Engineer: The target is a heavy-metal-associated domain-containing protein from a Candidatus Woesearchaeota archaeon.

Target sequence: MKTTITVKGTHCQSCAVLIKDICSEIPGVVRCDVDVKTGKTVIEHTGKLDLAKIKKEIESVGKYTVVV

Starting antibody Fv, numbered sequentially along each chain: VH: EVQLVESGAEVKKPGASVKVSCKASGYTSTRNYIHWVRQAPGQRLEWMGWIRIDTGFTKYSQKFQDRVTITRDTSASTAYMELSSLRSEDTAIYYCARRDYVYDSSTGNAKYSVAGYWGQGTLVTVSS VL: QSALTQPASVSGSPGQSITISCTGTSSDVGDLLGLSWFQQHPGKAPKLMLYDVSNRASGVSSRFSGSKSGNTASLTISGLQAEDEADYYCSSYLSGGKHVFGGGTKLTVL

Folding the sequences together gives this model.
């Protein structure tokens, strides 16, 4: 299954690495692809994805806003 | 300064288990990980898995996932790696390494995570 | 096999520049995210030299530099010195939150 979110505040590849690393710690996430320019983040997962936890974890590590 | 001190060398028989400890001291970030990496004599480094210290969440290499368990005791600042059903090919030096994020308080952004701190290695010998 | 391929050995003379390659062999290593380089002298733990492709770790000489093109990362050592003789490993983020090391490269200084 794939879920798309937007992460506002991305501006470099280091942002993408950080977001991918955080997503990998969420149960069921298989892959996380981040478009740095648009903030479009495509999450491939099994089962139900805890979007509230993803939003909380990403927003806790920088000046990011996650739009679900 | 961060230091990682591992437990002493061990000699085990095939079929036994070994539990190696890795005690951290010094400054730490709010988000850090202990990796376990092994190296058989004359061989390459092999990543075994990691634990996120604040949550206890783990990831394991597919090769080791059925035999390895990584844990931590936050009150003792110590991570553990337990490898079960030992075989002679498990004879190796087992390293712990710390990876953490460093936050720039002026910008609020995290810097890239690095595995810059390594334990001294623990030799585990498996022989009959 | 490892998802990261390195040459088994490279050699150079003092004062020369040498380059060690690290090539991603599967989609699981993607764009070589978090690509790091480690130096290991015999009997010692690995030492972080470079992280995120090109950033030098604290205290690492500017003789060490890193780059990436496509799915191949490179470690370049200029002004080669005898103490640079060691094993060199690349490491990358692997999909699913895991990590992988390359097979290692033995650098000999002749």
């Amino acid at each position: 299954m794939k879920t798309t979110i937007t992460v506002k505040g991305t501006h470099c590849q280091s942002c993408a690495v950080l977001i991918k690393d955080i997503c990998s710690e969420i149960p069921g996430v298989v892959r996380c692809d981040v478009d740095v320019k648009t903030g479009k983040t495509v999450i491939e997962h099994t089962g139900k994805l805890d979007l509230a936890k993803i939003k909380k974890e990403i927003e806790s590590v920088g000046k990011y806003t996650v739009v679900v | 300064e961060v230091q990682l001190v591992e437990s002493g060398a061990e000699v085990k028989k095939p079929g036994a288990s070994v539990k190696v400890s890795c005690k951290a001291s010094g400054y730490t970030s709010t988000r850090n990980y202990i990796h376990w990496v092994r190296q058989a004599p004359g061989q390459r480094l092999e990543w075994m898995g990691w634990i996120r210290i604040d949550t206890g969440f783990t990831k394991y290499s597919q090769k080791f996932q059925d035999r390895v368990t990584i844990t931590r005791d936050t009150s003792a600042s110590t991570a553990y790696m337990e490898l079960s059903s030992l075989r002679s090919e498990d004879t190796a030096i087992y390293y712990c390494a710390r990876r953490d994020y460093v936050y720039d308080s002026s910008t609020g952004n995290a810097k890239y995570s690095v595995a810059g701190y390594w334990g001294q290695g623990t030799l585990v010998t498996v022989s009959s | 096999q490892s998802a990261l391929t390195q040459p088994a050995s490279v050699s150079g003379s003092p004062g020369q520049s040498i380059t060690i390659s690290c090539t991603g062999t599967s989609s699981d290593v993607g764009d070589l995210l978090g690509l790091s380089w480690f130096q290991q002298h015999p009997g010692k733990a690995p030492k972080l030299m470079l992280y995120d492709v090109s950033n030098r770790a604290s205290g690492v000489s500017s003789r060490f530099s890193g780059s990436k093109s496509g799915n191949t990362a490179s470690l370049t050592i200029s002004g080669l010195q005898a103490e640079d003789e060691a094993d060199y490993y690349c490491s990358s983020y692997l999909s699913g939150g895991k990590h992988v090391f390359g097979g290692g490269t033995k650098l000999t200084v002749l």

Analyst: Every structure and outcome here is computed, and none has experimental support.

Engineer: What happens with heavy tyrosine 103 to lysine and light glycine 96 to alanine? Tyr103 rests against target Val61, and Gly96 grazes target Ser24 and Val30.

Analyst: The mutant is predicted to be tolerated, with little change. Lys103 finds no steady partner, Ala96 grazes Ser24, and heavy Lys59 now meets Ser24 too. The tyrosine's contact seems dispensable here, but the parent stays.

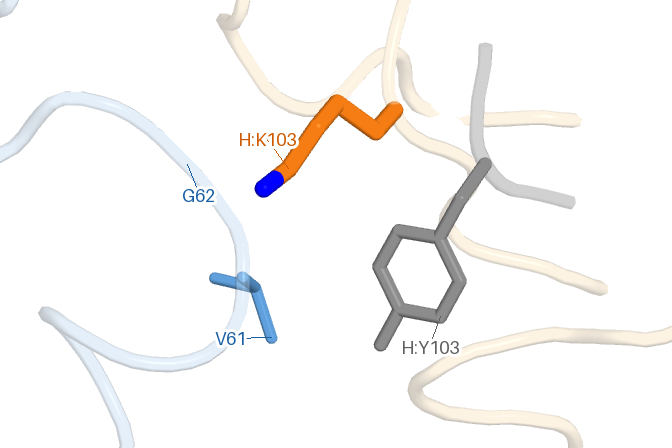
Heavy tyrosine 103 to lysine near target Val61 and Gly62, with old side chains gray, new ones orange and target residues blue. The close-ups each come from a single predicted structure, whose polar contacts are dashed; the text goes by what most predictions agree on, which may be fewer bonds.

Engineer: And heavy phenylalanine 57 to valine, light tyrosine 93 to threonine and light glycine 97 to glutamine? Phe57 lies against target Glu25, Tyr93 brushes target Lys20, Asp21 and Ser24, and Gly97 skims Ser24.

Analyst: These are predicted to be advantageous, and all three enter the parent. Val57 still meets Glu25, Thr93 has no steady contact, and Gln97 hydrogen-bonds to Glu25 and the Asp21 backbone.

The pose shifts. Heavy Arg99 and Tyr101 release Asp21, and light Leu33 leaves Lys20. Meanwhile, heavy Arg31 bonds to target Ser60, heavy Asn109 reaches target Tyr64, and heavy Ala110 pairs backbones with target Val61. Glutamine's amide plausibly suits this acidic patch, though no mutation is isolated.

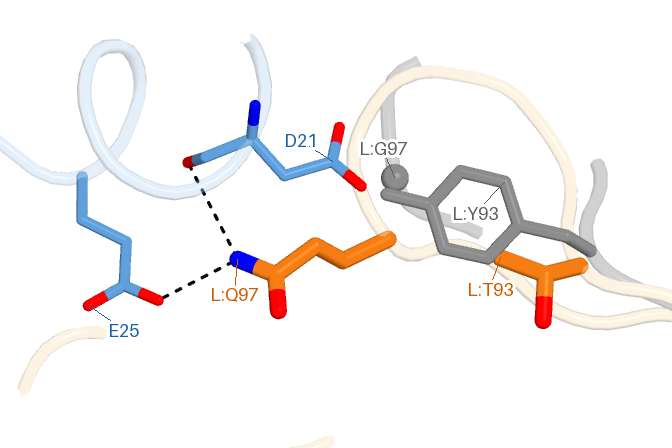
Light glycine 97 to glutamine and tyrosine 93 to threonine near target Asp21 and Glu25, with the old binder overlaid on the new pose.

Engineer: How about heavy threonine 107 to tryptophan with light leucine 33 to methionine? They touch target His11 and Val17, respectively.

Analyst: The pair is predicted to be severely damaging. Both contacts persist, but light Gly96 loses its backbone hydrogen bond to target Asp21. That may reflect a subtle change in how the antibody sits.

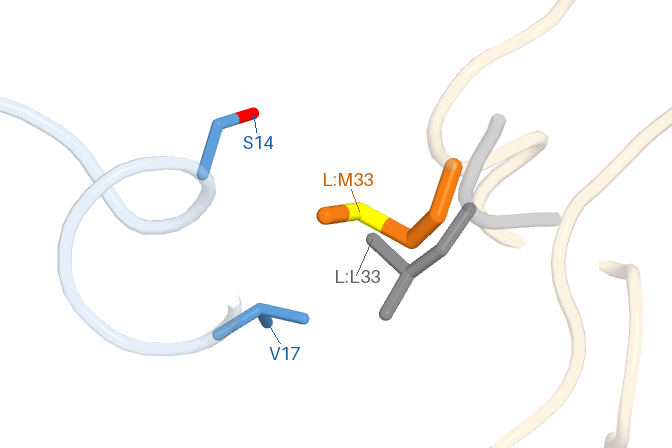
Light leucine 33 to methionine beside target Ser14 and Val17.

Engineer: Take heavy arginine 52 to histidine, valine 57 to leucine and threonine 107 to valine. Arg52 forms salt bridges with target Glu25 and Glu57, Val57 touches Glu25, and Thr107 touches target His11.

Analyst: This is predicted to be highly damaging, and no reliable pose emerges. Histidine is shorter and mostly uncharged, so it probably cannot bridge the glutamates, though the other mutations may contribute.

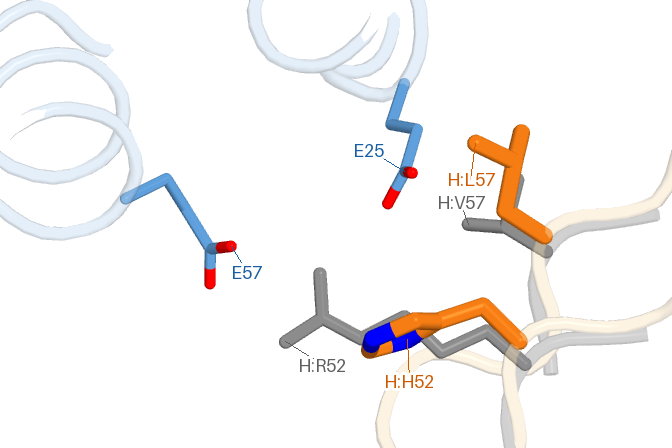
Heavy arginine 52 to histidine and valine 57 to leucine near target Glu25 and Glu57, overlaid on the parent's pose.

Engineer: What of heavy tyrosine 101 to phenylalanine and valine 114 to isoleucine? Tyr101 nestles against target Leu18, Ile22 and Val61, while Val114 has no steady contact.

Analyst: Together they are predicted to be very damaging, leaving the placement uncertain. The parent's contacts don't explain why such conservative changes cost so much.

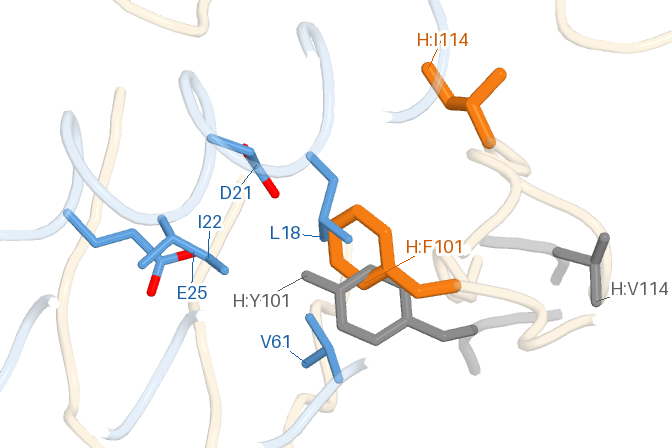
Heavy tyrosine 101 to phenylalanine and valine 114 to isoleucine, with target Leu18, Asp21, Ile22, Glu25 and Val61.

Engineer: Consider heavy arginine 31 to glycine and asparagine 109 to glutamine. Arg31 pairs with target Glu57, bonds to Ser60 and touches Val61. Asn109 lies against target Gly62 and Tyr64 and bonds to the Lys63 backbone.

Analyst: The mutant is predicted to be strongly damaging, with no dependable pose. Glycine removes the charged side chain, and glutamine may hold its amide too far out for the target's loop. Either could be responsible.

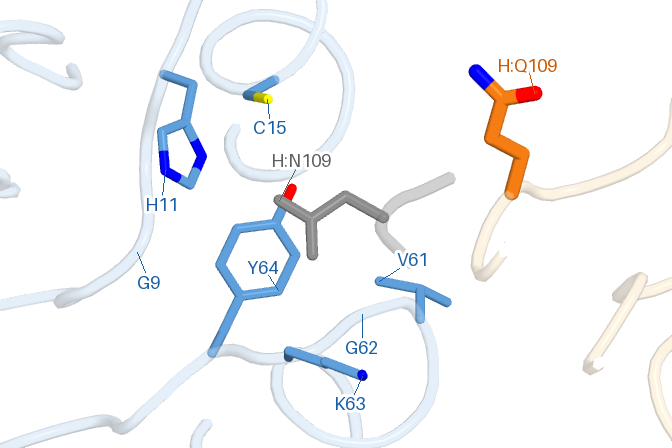
Heavy asparagine 109 to glutamine near target Gly9, His11 and Val61 through Tyr64, overlaid on the parent's pose.

Engineer: Suppose heavy tyrosine 101 to phenylalanine and valine 114 to isoleucine come with threonine 107 to tryptophan. Tyr101 covers target Leu18, Ile22 and Val61, Thr107 meets target His11, and Val114 has no regular partner.

Analyst: That is predicted to be damaging, though a pose does form. Phe101 keeps only Leu18, Trp107 stays on His11, and Ile114 remains unengaged. New contacts reach target Ser14, Cys15 and Val17, but heavy Asn109, heavy Ala110 and light Gly96 lose hydrogen bonds involving backbone atoms, which probably matter more.

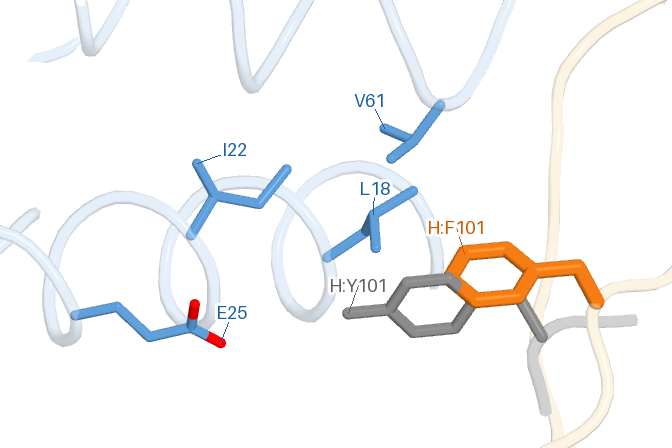
Heavy tyrosine 101 to phenylalanine with target Leu18, Ile22, Glu25 and Val61.

Engineer: What about heavy tyrosine 33 to phenylalanine, light serine 95 to leucine and light glycine 96 to alanine? Tyr33 touches and hydrogen-bonds to target Glu25, Ser95 grazes target Lys20 and Asp21, and Gly96 bonds to Asp21 through its backbone.

Analyst: The prediction is severely damaging, without a trustworthy pose. Phenylalanine lacks the hydroxyl for Glu25, and leucine brings a greasy group near charged residues. Ala96 appears in a tolerated mutant, but that precedes the pose shift, so it remains suspect too.

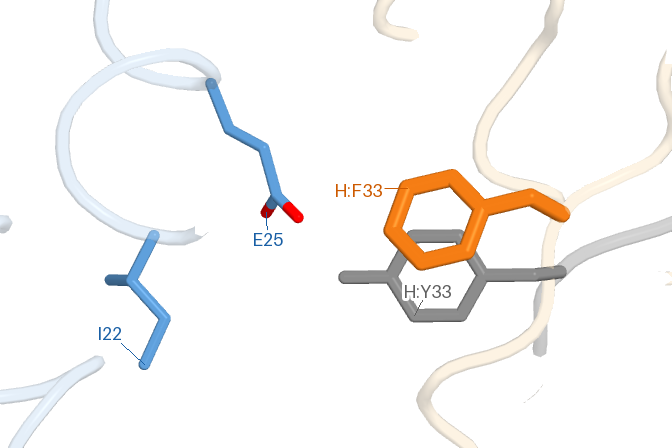
Heavy tyrosine 33 to phenylalanine beside target Ile22 and Glu25.

Engineer: And heavy serine 113 to threonine with light leucine 33 to methionine? Ser113 has no steady contact, and Leu33 touches target Val17.

Analyst: These are predicted to be very damaging. Thr113 stays unengaged, Met33 touches Val17 and target Lys20, and light Asp52 bonds to target Ser14. However, light Gly96 and Gln97 lose their hydrogen bonds to target Asp21 and Glu25, suggesting that CDR-L3 is unsettled.

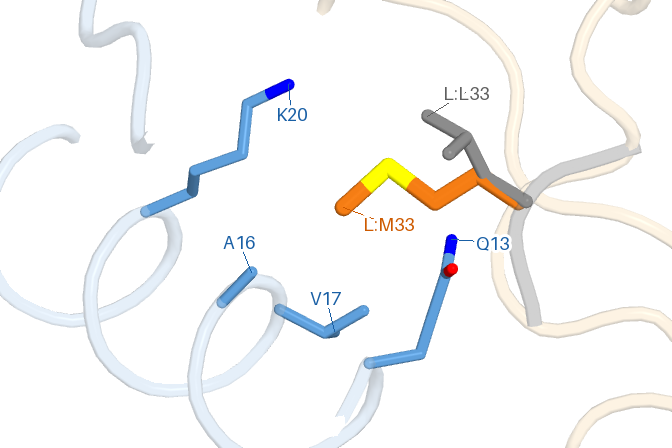
Light leucine 33 to methionine near target Gln13, Ala16, Val17 and Lys20, with the old binder overlaid on the new pose.

Engineer: How do heavy arginine 31 to isoleucine, tyrosine 33 to lysine and tyrosine 103 to alanine fare? Arg31 engages target Glu57, Ser60 and Val61, Tyr33 bonds to target Glu25, and Tyr103 touches Val61.

Analyst: They are predicted to be highly damaging, and no convincing pose results. Isoleucine cannot form a salt bridge, and lysine, despite complementing Glu25's charge, may not reproduce the tyrosine's fit.

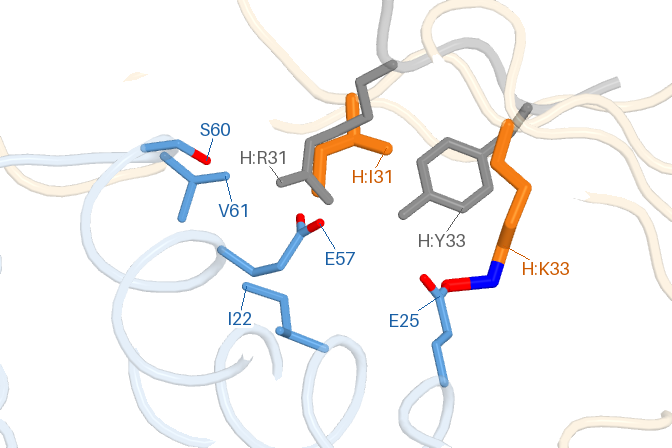
Heavy arginine 31 to isoleucine and tyrosine 33 to lysine near target Ile22, Glu25, Glu57, Ser60 and Val61.

Engineer: What if heavy threonine 107 to tryptophan joins serine 113 to threonine? Thr107 meets target His11, and Ser113 has no regular partner.

Analyst: The combination is predicted to be damaging. Trp107 keeps His11 and Thr113 gains nothing. Light Gln97 picks up target Ser24 but loses its bond to Glu25, and light Gly96 releases Asp21. The larger ring apparently offers no compensation.

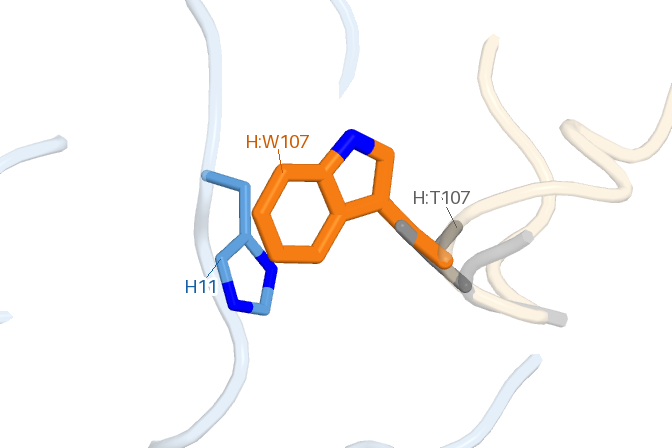
Heavy threonine 107 to tryptophan beside target His11.

Engineer: Now take heavy tyrosine 103 to phenylalanine, glycine 108 to aspartate and asparagine 109 to aspartate. Tyr103 touches target Val61, Gly108 skims target Val61 through Lys63, and Asn109 holds the Gly62 to Tyr64 loop.

Analyst: This mutant is predicted to be strongly damaging, with no reliable placement. Aspartate cannot donate a side-chain hydrogen bond as asparagine does, and replacing glycine may strain the turn.

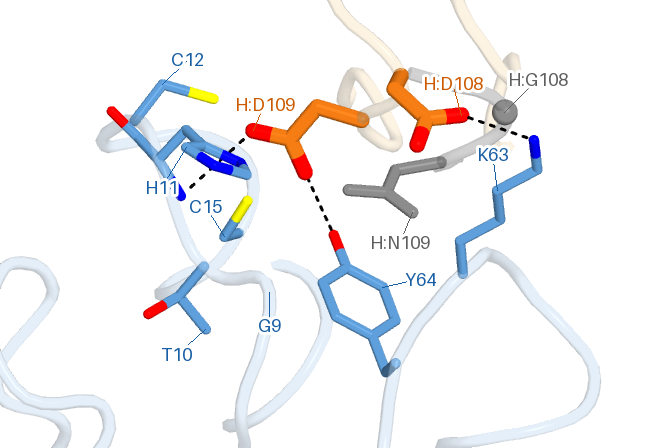
Heavy asparagine 109 and glycine 108, each to aspartate, near target Gly9 through Cys12, Cys15, Lys63 and Tyr64.

Engineer: And heavy tyrosine 101 to phenylalanine with light leucine 33 to methionine? Tyr101 sits on target Leu18, Ile22 and Val61, and Leu33 on target Val17.

Analyst: This pairing is predicted to be advantageous and becomes the parent. Phe101 keeps the same hydrophobic partners, while Met33 only brushes Val17. Shedding a hydroxyl may suit that greasy patch, but both mutations also occur in damaging mutants. Their effects seem to depend on context, which the contacts don't explain.

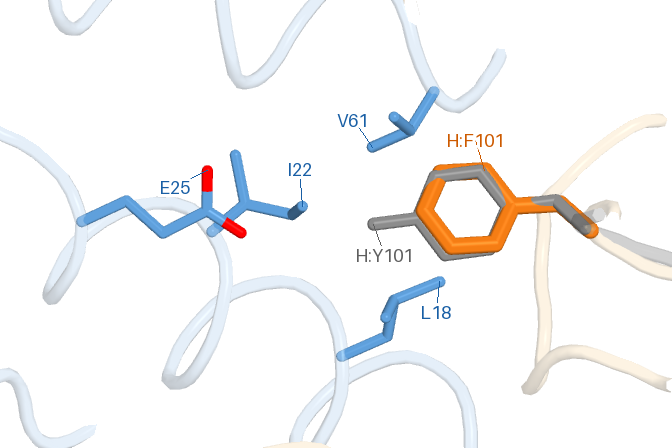
Heavy tyrosine 101 to phenylalanine among target Leu18, Ile22, Glu25 and Val61.

Engineer: What about heavy aspartate 100 to glutamate, tyrosine 112 to phenylalanine and alanine 115 to leucine? Tyr112 grazes target Leu18, and the others have no steady contact.

Analyst: All three carry forward, as the mutant is predicted to be advantageous. Phe112 skims target Ser14 and Leu18, while Glu100 and Leu115 remain unengaged. Light Ser95 gains hydrogen bonds to target Lys20 and Asp21, and light Gln97 reaches Leu18. Heavy Phe101 leaves target Ile22 and Val61, and heavy Tyr103 also leaves Val61. The benefit is probably indirect, perhaps from reshaping CDR-H3.

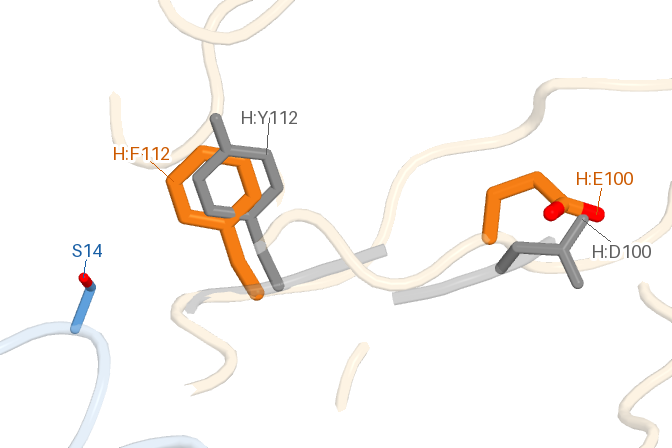
Heavy tyrosine 112 to phenylalanine and aspartate 100 to glutamate, with target Ser14.

Engineer: Consider heavy tyrosine 33 to methionine, tryptophan 50 to phenylalanine and threonine 107 to isoleucine. Tyr33 and Trp50 press on target Glu25, Tyr33 also hydrogen-bonding to it, and Thr107 brushes target His11 and Lys63.

Analyst: These are predicted to be severely damaging. Met33 touches Glu25 without bonding, Phe50 loses contact, and Ile107 meets His11. Light Ser95 loses its bonds, and like charges approach: heavy Arg52 to target Lys53, and heavy Asp54 to target Glu57. Loosening the aromatic cradle around Glu25 is a plausible cause.

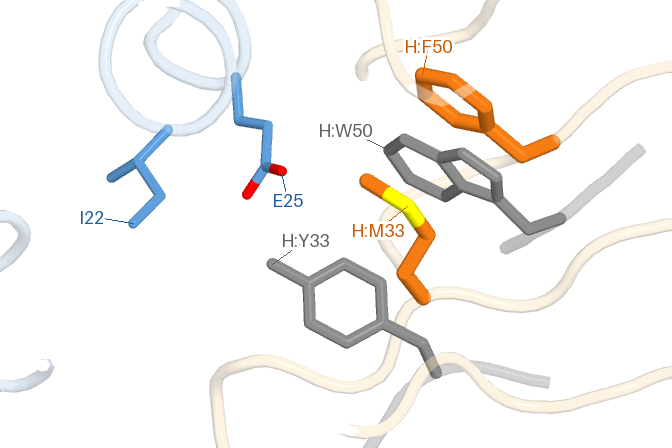
Heavy tyrosine 33 to methionine and tryptophan 50 to phenylalanine near target Ile22 and Glu25.

Engineer: And heavy arginine 31 to histidine, threonine 107 to tyrosine and alanine 110 to lysine? Arg31 engages target Glu57 and Ser60, Thr107 grazes target His11 and Lys63, and Ala110 touches and pairs backbones with target Val61.

Analyst: The mutant is predicted to be damaging. His31 hydrogen-bonds to Glu57 and Ser60, Tyr107 meets His11, and Lys110 keeps the Val61 contacts. The salt bridge at 31 disappears, as does heavy Asn109's bond to the target Gly9 backbone, and either loss could matter.

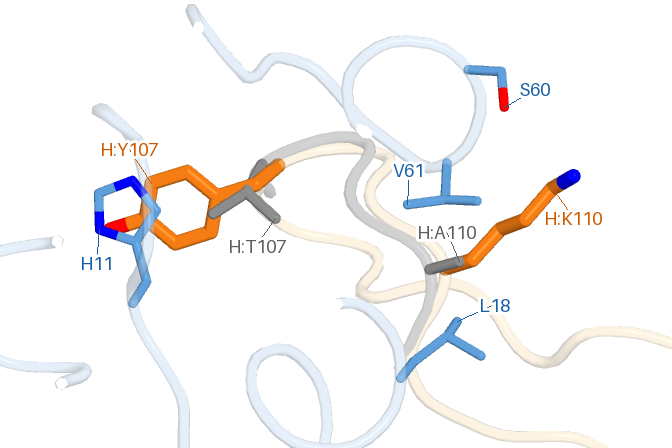
Heavy alanine 110 to lysine and threonine 107 to tyrosine near target His11, Leu18, Ser60 and Val61.

Engineer: Which design is best overall?

Analyst: The current parent, with heavy Val57, Glu100, Phe101, Phe112 and Leu115, and light Met33, Thr93 and Gln97. Its predicted interface is confident and far better than the starting one.

Final sequence: VH: EVQLVESGAEVKKPGASVKVSCKASGYTSTRNYIHWVRQAPGQRLEWMGWIRIDTGVTKYSQKFQDRVTITRDTSASTAYMELSSLRSEDTAIYYCARREFVYDSSTGNAKFSVLGYWGQGTLVTVSS VL: QSALTQPASVSGSPGQSITISCTGTSSDVGDLMGLSWFQQHPGKAPKLMLYDVSNRASGVSSRFSGSKSGNTASLTISGLQAEDEADYYCSSTLSGQKHVFGGGTKLTVL

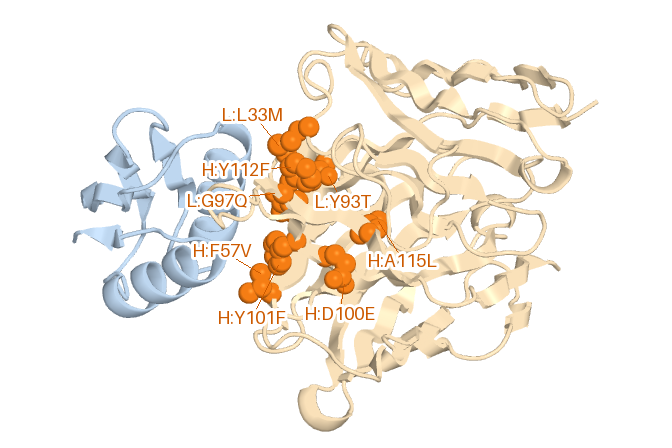
The final complex, with the target pale blue, the binder pale orange and side chains that differ from the start as orange spheres.

Engineer: What does this target want from a binder?

Analyst: The predictions favor long, positive side chains at heavy 31 and 52 for target Glu57 and Glu25, with heavy Tyr33's hydroxyl and Trp50's large ring around Glu25. They favor an aromatic ring at heavy 101 against target Leu18. Heavy Asn109's short amide holds the target's Gly9 and Lys63 backbones, while heavy Ala110 and Lys111 use their own backbones to bind target Val61 and Ser14. On the light chain, polar Ser95 and Gln97 and the Gly96 backbone converge on target Asp21.

The predictions disfavor mutants that remove those arginines or that hydroxyl, enlarge heavy 107, put aspartates at heavy 108 and 109, or disturb CDR-L3's hydrogen bonds. Since the mutations come in groups, these preferences are inferences, and even conservative changes need judging in combination.